A binder for this site has to satisfy two kinds of chemistry at once. Much of the surface consists of loops in which aromatic rings lie close to charged and polar groups, so covering the rings with nonpolar atoms risks depriving their neighbours of water or hydrogen-bond partners. The target is a DUF6922 domain-containing protein from Flavobacteriaceae, and the binder is a helical miniprotein of 90 residues.

Target sequence: MAKAINISEVFPKQAFWDMDCSRLSIERDKAIIIPRVLMTTNEASFSKDIAIVESVYNTNEIYSTLKETKERISNNVCRMVSKRYKKPTFLRYKF

Starting binder: MSRYERLVEIIEDFIRKAGRAKSLREKQRALEEAVRKLEEAGFLEKYSDVLSEIKAAMEKSGPLTFKEFKELYHRLKDLEERVIRDAKAQ

The two are predicted to dock like this:
Amino acid sequence: MAKAINISEVFPKQAFWDMDCSRLSIERDKAIIIPRVLMTTNEASFSKDIAIVESVYNTNEIYSTLKETKERISNNVCRMVSKRYKKPTFLRYKF
Amino acid sequence: MSRYERLVEIIEDFIRKAGRAKSLREKQRALEEAVRKLEEAGFLEKYSDVLSEIKAAMEKSGPLTFKEFKELYHRLKDLEERVIRDAKAQ
């Protein structure tokens, strides 16, 4: 019997402070998990935060998920991810 | 920096701080800071309805419960989306 992995064993619990993370699946819920882990990052912590995400998801999954997300990641996160993966810069909004 | 950009920046700073905070007290302090900054930014009259609702909720006679904080957190996320939409309409 394959044991379901609680995502808090891999990802910081604080990323999911407002929900019950025990019901999230790495395979099913990447659209929630990826933006939540990166929502709180900044330039100082970005390398560490993105590395945690990369331990589970490949770069294409990460980039495409963030490009399509409705979650409130900042434009700065969008730029850092785009630069890290050497892909076209996407933004959540443009003023 | 436009007023719209400033409002978005304030809310995004709150979202980041609230998510990093490890206690409800810290999350509430982040909320109080965000409300203060929104007021100082000369908040556009079109958003005064939302700000008044948030302030009223914060002024109850005790600390916010976790459920109350979650509601206000999502109110600010909704406000940010509204601000962005209005900025694009300019």

Every structure here is computed, and every gain, loss or lack of change in binding is an estimate rather than a measurement.

The binder presents mainly helices 1 and 4. Its Lys27, from helix 2, joins Phe66, Phe69, Lys70 and Tyr73 around the target's Trp17. Its Glu12, Glu80 and Glu81 face the target's Arg72 and Arg92, while residues near both ends of its chain meet the target's Tyr93 and Phe95. Each trial mutates one binder residue and is compared with the parent, the best design up to that point.

## Trial 1: Arg20Trp

Arg20Trp, in helix 1, is predicted to weaken binding. Arginine lies against the target's Thr40 and hydrogen-bonds to its backbone. Tryptophan keeps the packing but loses the bond, and binder Ile15 parts from target Arg72. A rigid ring seems a poor substitute for a flexible, charged donor.

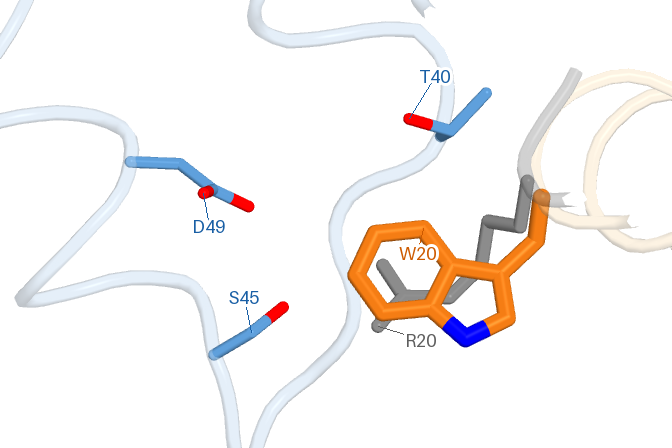
Arg20Trp beside target Thr40, Ser45 and Asp49, with the old side chain gray, the new one orange and target residues blue. The close-ups each come from a single predicted structure, whose polar contacts are dashed; the text counts only contacts that most of the models share.

## Trial 2: Tyr73Arg

Tyr73Arg, in helix 4, gives a poorer predicted binder. Tyrosine packs against the target's Trp17, whereas arginine finds no lasting partner. The binder shifts, gaining contacts with target Ser74, Asn75 and Arg79 but losing hydrogen bonds to Gln14 and Thr40. The ring probably helps to seat the whole binder.

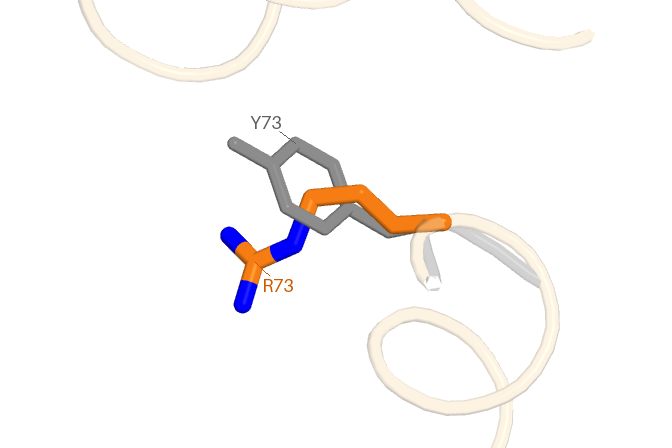
Tyr73Arg, with the old binder laid onto the new pose and no target residue near enough to draw.

## Trial 3: Tyr4Glu

Tyr4Glu leaves predicted binding about the same. Near the start of helix 1, either side chain touches the target's Phe95, so this contact apparently needs no aromatic partner.

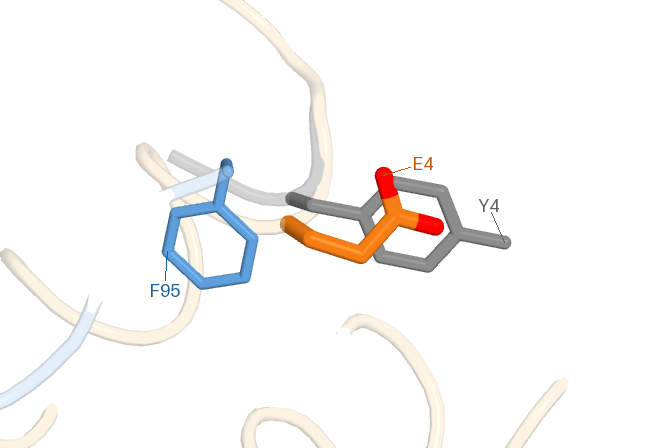
Tyr4Glu beside target Phe95.

## Trial 4: Tyr73Phe

Tyr73Phe has little effect on predicted binding. Phenylalanine preserves the packing with target Trp17, although binder Lys70 loses its hydrogen bond to the backbone of target Asp18. Together with the arginine result, this suggests that the ring matters and the hydroxyl is dispensable.

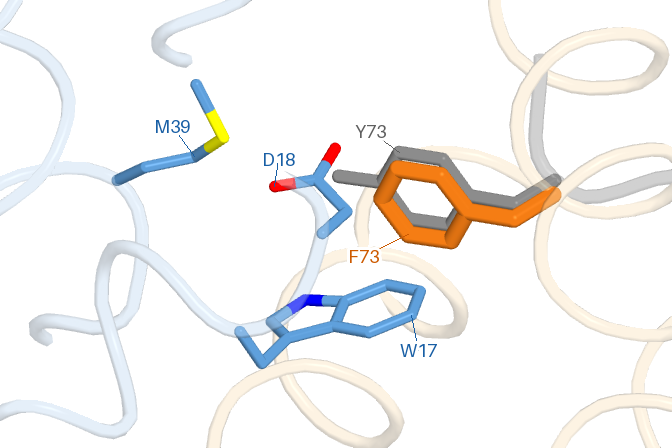
Tyr73Phe with target Trp17, Asp18 and Met39.

## Trial 5: Ala21Thr

With Ala21Thr, predicted binding hardly changes. This residue, in the loop after helix 1, hydrogen-bonds to the target's Gln14 through its backbone, which threonine does as readily as alanine. Binder Lys77 stops packing against target Arg72, at no evident cost.

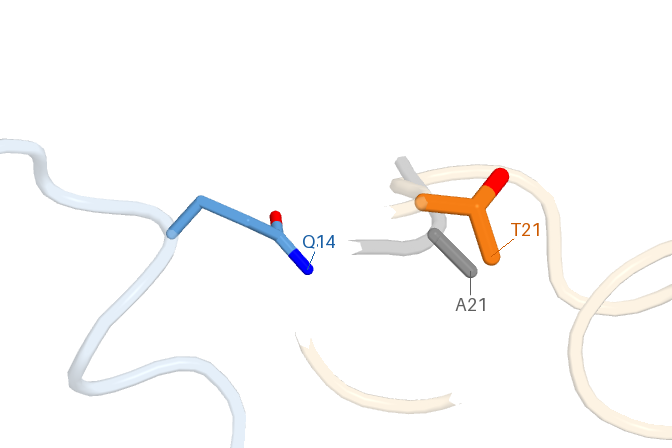
Ala21Thr next to target Gln14.

## Trial 6: Gly19Ser

Gly19Ser is predicted to weaken binding. Glycine, late in helix 1, only grazes the target's Gln14, Trp17 and Thr40, while serine makes a backbone hydrogen bond to Gln14. That apparent gain does not explain the outcome. Possibly even a small side chain hinders close approach here.

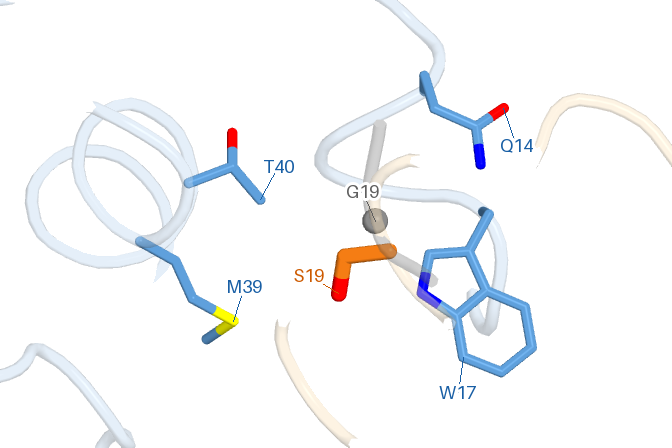
Gly19Ser among target Gln14, Trp17, Met39 and Thr40.

## Trial 7: Glu12Ser

The Glu12Ser variant is a poorer predicted binder. From helix 1, glutamate forms a salt bridge with target Arg92, hydrogen-bonds to Tyr93 and packs against Ser74 and Tyr93. Serine sustains none of this, presumably because it lacks both the reach and the charge.

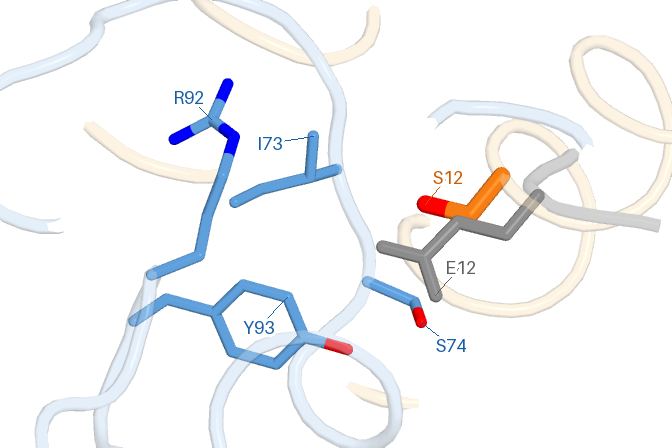
Glu12Ser with target Ile73, Ser74, Arg92 and Tyr93.

## Trial 8: Tyr4Gln

Tyr4Gln makes no appreciable difference to predicted binding. Glutamine rests against target Phe95, as tyrosine and glutamate do. The position thus accepts aromatic, acidic and neutral polar side chains.

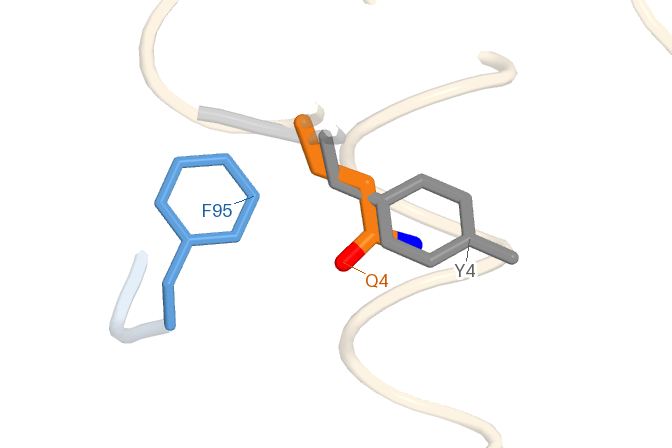
Tyr4Gln beside target Phe95.

## Trial 9: Lys27Val

Lys27Val is predicted to weaken binding greatly. Lysine extends from helix 2 to lie against target Trp17; with valine, the complex has no reliable modelled arrangement, so new contacts cannot be read. Lysine's long hydrocarbon stem and terminal charge can both complement an indole ring. Short, branched valine probably cannot reach as far, and it is also less suited to a helix.

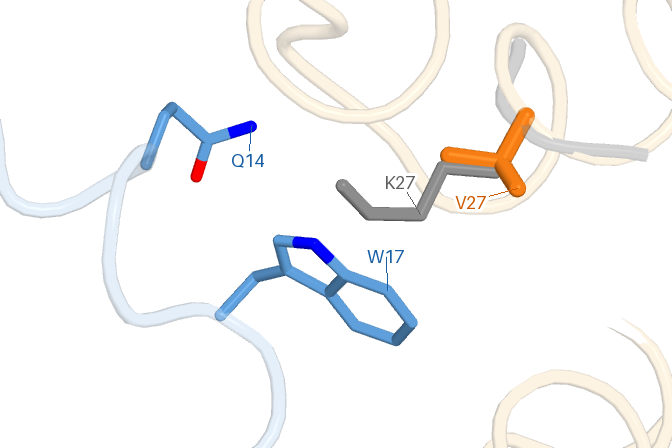
Lys27Val with target Gln14 and Trp17.

## Trial 10: Ala87Ser

Predicted binding is essentially unchanged by Ala87Ser. Both small residues touch target Phe95 from the end of helix 4, where there is apparently room for a hydroxyl.

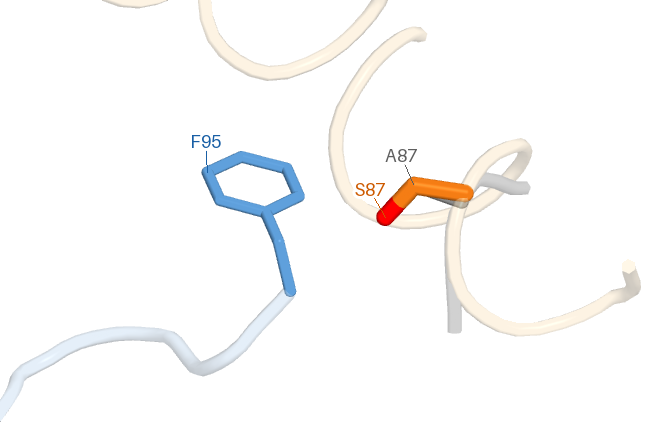
Ala87Ser beside target Phe95.

## Trial 11: Ala21Tyr

Ala21Tyr yields about as good a predicted binder as the parent. The backbone hydrogen bond to target Gln14 survives, and the ring adds no contact. As with threonine, the side chain appears incidental.

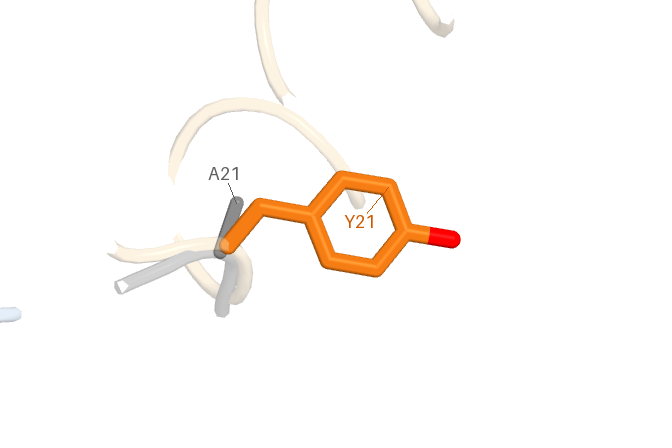
Ala21Tyr, with no target residue close enough to be shown.

## Trial 12: Tyr73Gln

Tyr73Gln is predicted to weaken binding. The parent's tyrosine lies against target Trp17, but the glutamine variant cannot be placed on the target with confidence. Since phenylalanine serves here and arginine and glutamine fall short, an aromatic face is the likely requirement.

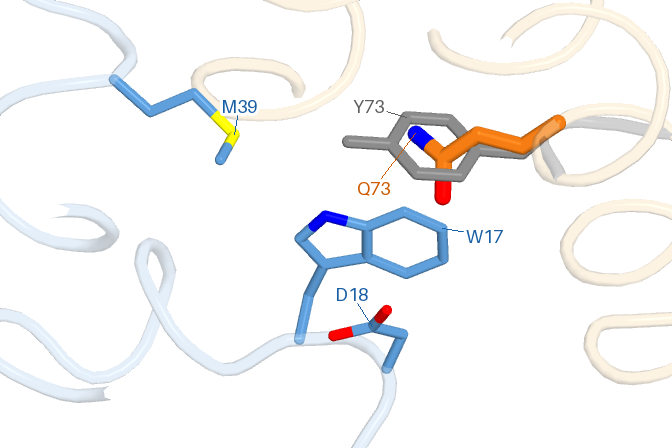
Tyr73Gln laid onto the parent's pose, with target Trp17, Asp18 and Met39.

## Trial 13: Lys22Gln

Lys22Gln is neutral for predicted binding. Either residue merely brushes target Gln14 from the loop, so the charge seems unimportant. Elsewhere, binder Ile84 gains contact with target Phe95 and binder Lys70 loses contact with target Trp17.

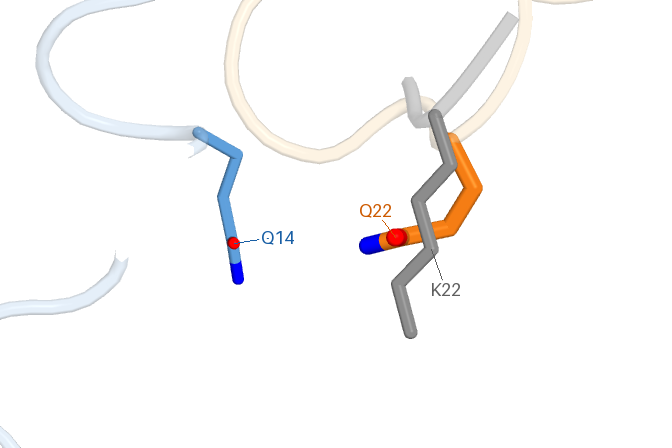
Lys22Gln near target Gln14.

## Trial 14: Glu81Ala

Glu81Ala leaves predicted binding much as it was. Alanine scarcely reaches target Arg72, so a salt bridge from helix 4 disappears, while binder Ile84 picks up target Phe95. The bridge may be redundant because the binder's Glu80 also pairs with that arginine.

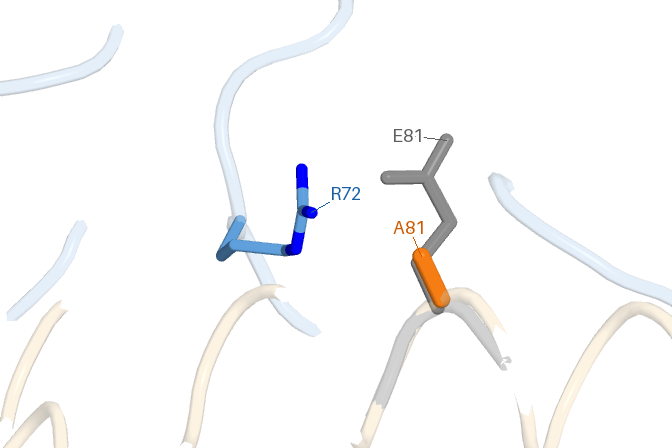
Glu81Ala beside target Arg72.

## Trial 15: Ala18Ile

Ala18Ile is predicted to strengthen binding greatly. Alanine in helix 1 hardly reaches target Trp17, whereas isoleucine packs against it, plausibly filling a gap in the enclosure around the ring.

The surroundings adjust too. Binder Gly19 forms a backbone-to-backbone hydrogen bond with target Ala15, binder Arg20 gains a salt bridge to target Asp49, and binder Ile84 meets target Phe95. The binder's Val8, Ile15 and Ala21 lose their contacts with the target's Phe95, Met39 and Gln14, respectively. The benefit may therefore come from this reseating as well as from the new packing. The variant becomes the parent.

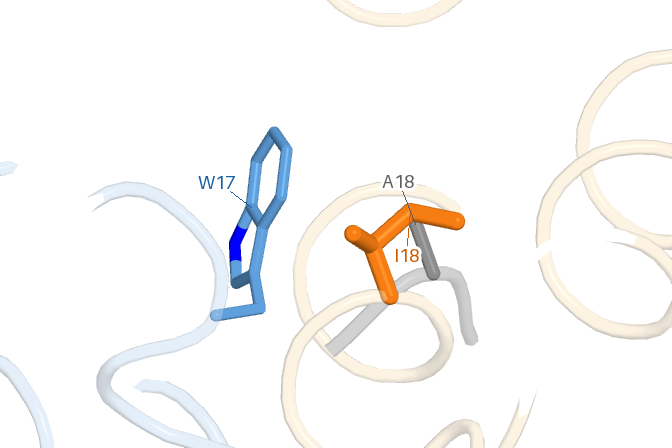
Ala18Ile with target Trp17.

## Trial 16: Glu80Val

Added to the Ile18 parent, Glu80Val gives a much poorer predicted binder. Glutamate in helix 4 forms a salt bridge with target Arg72, while valine holds no steady contact. Binder Lys77 also leaves that arginine, and the backbone bond between binder Gly19 and target Ala15 is lost. New contacts with target Phe95 and Gln14 do not compensate. Glu80 appears to be a more important partner for the arginine than Glu81, although the two were tested in different parents.

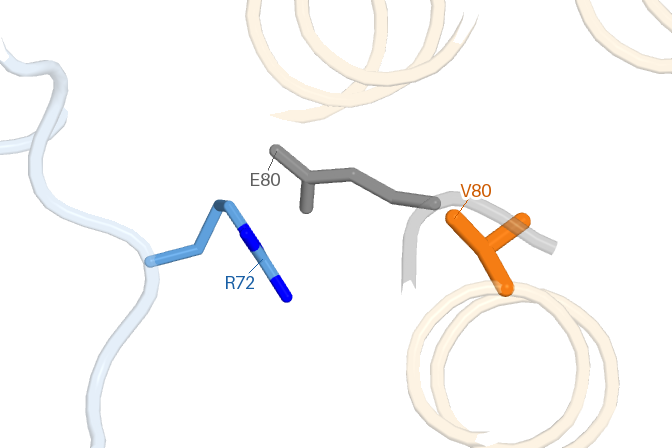
Glu80Val beside target Arg72.

## Trial 17: Ile84Glu

Ile84Glu sharply weakens predicted binding. Isoleucine in helix 4 packs against the target's Tyr93 and Phe95; with glutamate, no dependable binding geometry emerges. Although the target's arginines are nearby, a carboxylate here probably pays too much in lost hydration, while giving up nonpolar packing against the rings.

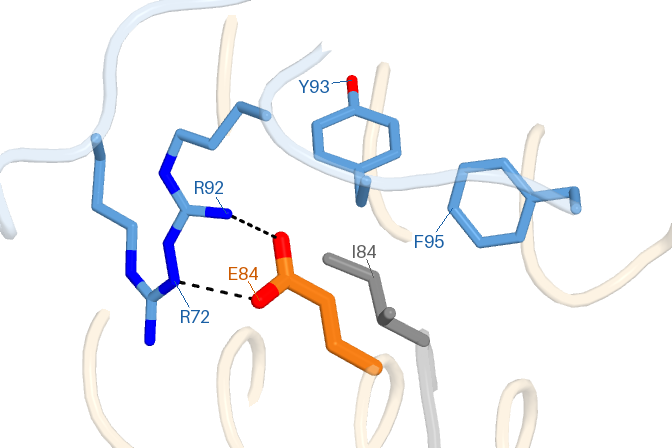
Ile84Glu with target Arg72, Arg92, Tyr93 and Phe95.

## Trial 18: Glu5Leu

Glu5Leu produces a better predicted binder. Both side chains touch target Phe95 from helix 1, but leucine offers a wholly nonpolar surface, and binder Val8 regains its contact with the same ring. Better burial of the phenylalanine is the likely reason. This mutation is carried forward alongside Ala18Ile.

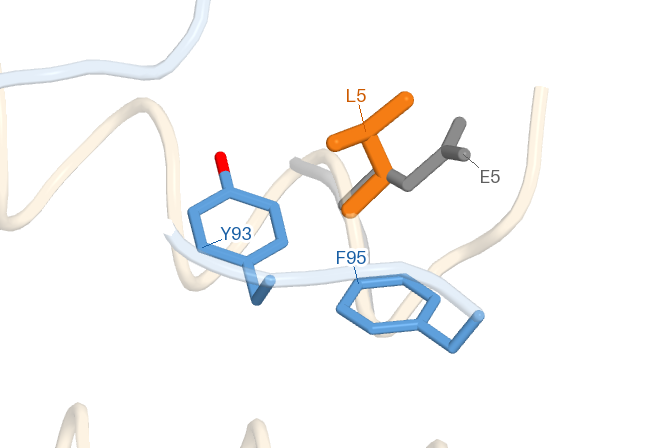
Glu5Leu with target Tyr93 and Phe95.

## Trial 19: Arg20Trp

In the parent carrying Leu5 and Ile18, Arg20Trp is predicted to weaken binding greatly. Tryptophan retains a hydrogen bond to the backbone of target Thr40, but loses the packing against that residue and the salt bridge to target Asp49. Binder Gly19 and Val8 also release target Ala15 and Phe95, though binder Lys70 regains its bond to target Asp18. The penalty is larger than in trial 1, perhaps because arginine now has an ion pair to lose.

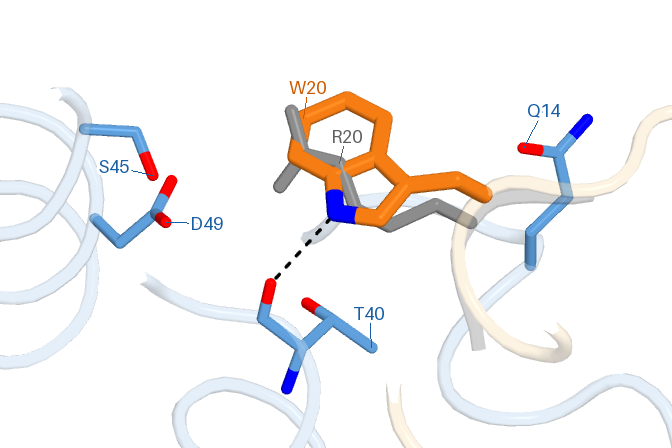
Arg20Trp with target Gln14, Thr40, Ser45 and Asp49.

## What the target asks of a binder

The best design combines Ala18Ile and Glu5Leu. It is a far better predicted binder than the starting design, and its interface is modelled with confidence.

Final binder: MSRYLRLVEIIEDFIRKIGRAKSLREKQRALEEAVRKLEEAGFLEKYSDVLSEIKAAMEKSGPLTFKEFKELYHRLKDLEERVIRDAKAQ

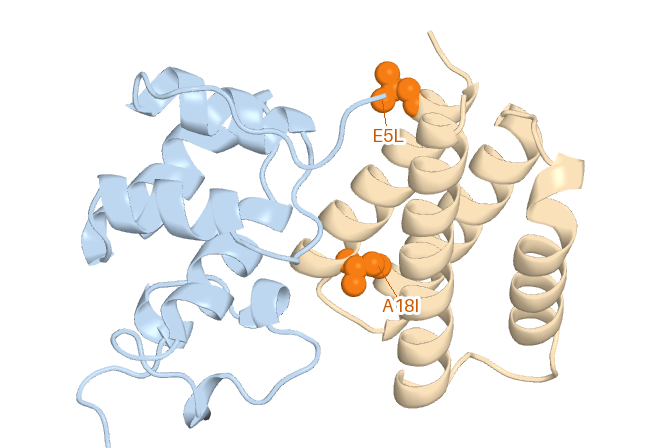
The final complex, with the target pale blue, the binder pale orange and the side chains that differ from the start as orange spheres.

The predictions favor close packing around the target's exposed rings. For target Trp17, that means isoleucine at binder position 18, an aromatic ring at 73 and the long lysine at 27, accompanied by the untested Phe66, Phe69 and Lys70. For target Tyr93 and Phe95, it means nonpolar side chains such as the binder's Leu5 and Ile84.

Between these patches, the predictions favor long, charged side chains: binder Glu12 for target Arg92 and Tyr93, binder Glu80 for target Arg72, and binder Arg20 for target Thr40 and Asp49. Glycine is preferred to serine at binder position 19, where the two backbones meet.

Binder positions 4, 21, 22, 81 and 87 tolerate the substitutions tried, so a contact alone does not make a side chain essential. The changes to avoid are shortening the side chain at 12, 27 or 80, replacing the ring at 73 with a polar chain, putting an acid at 84, and trading the arginine at 20 for aromatic bulk.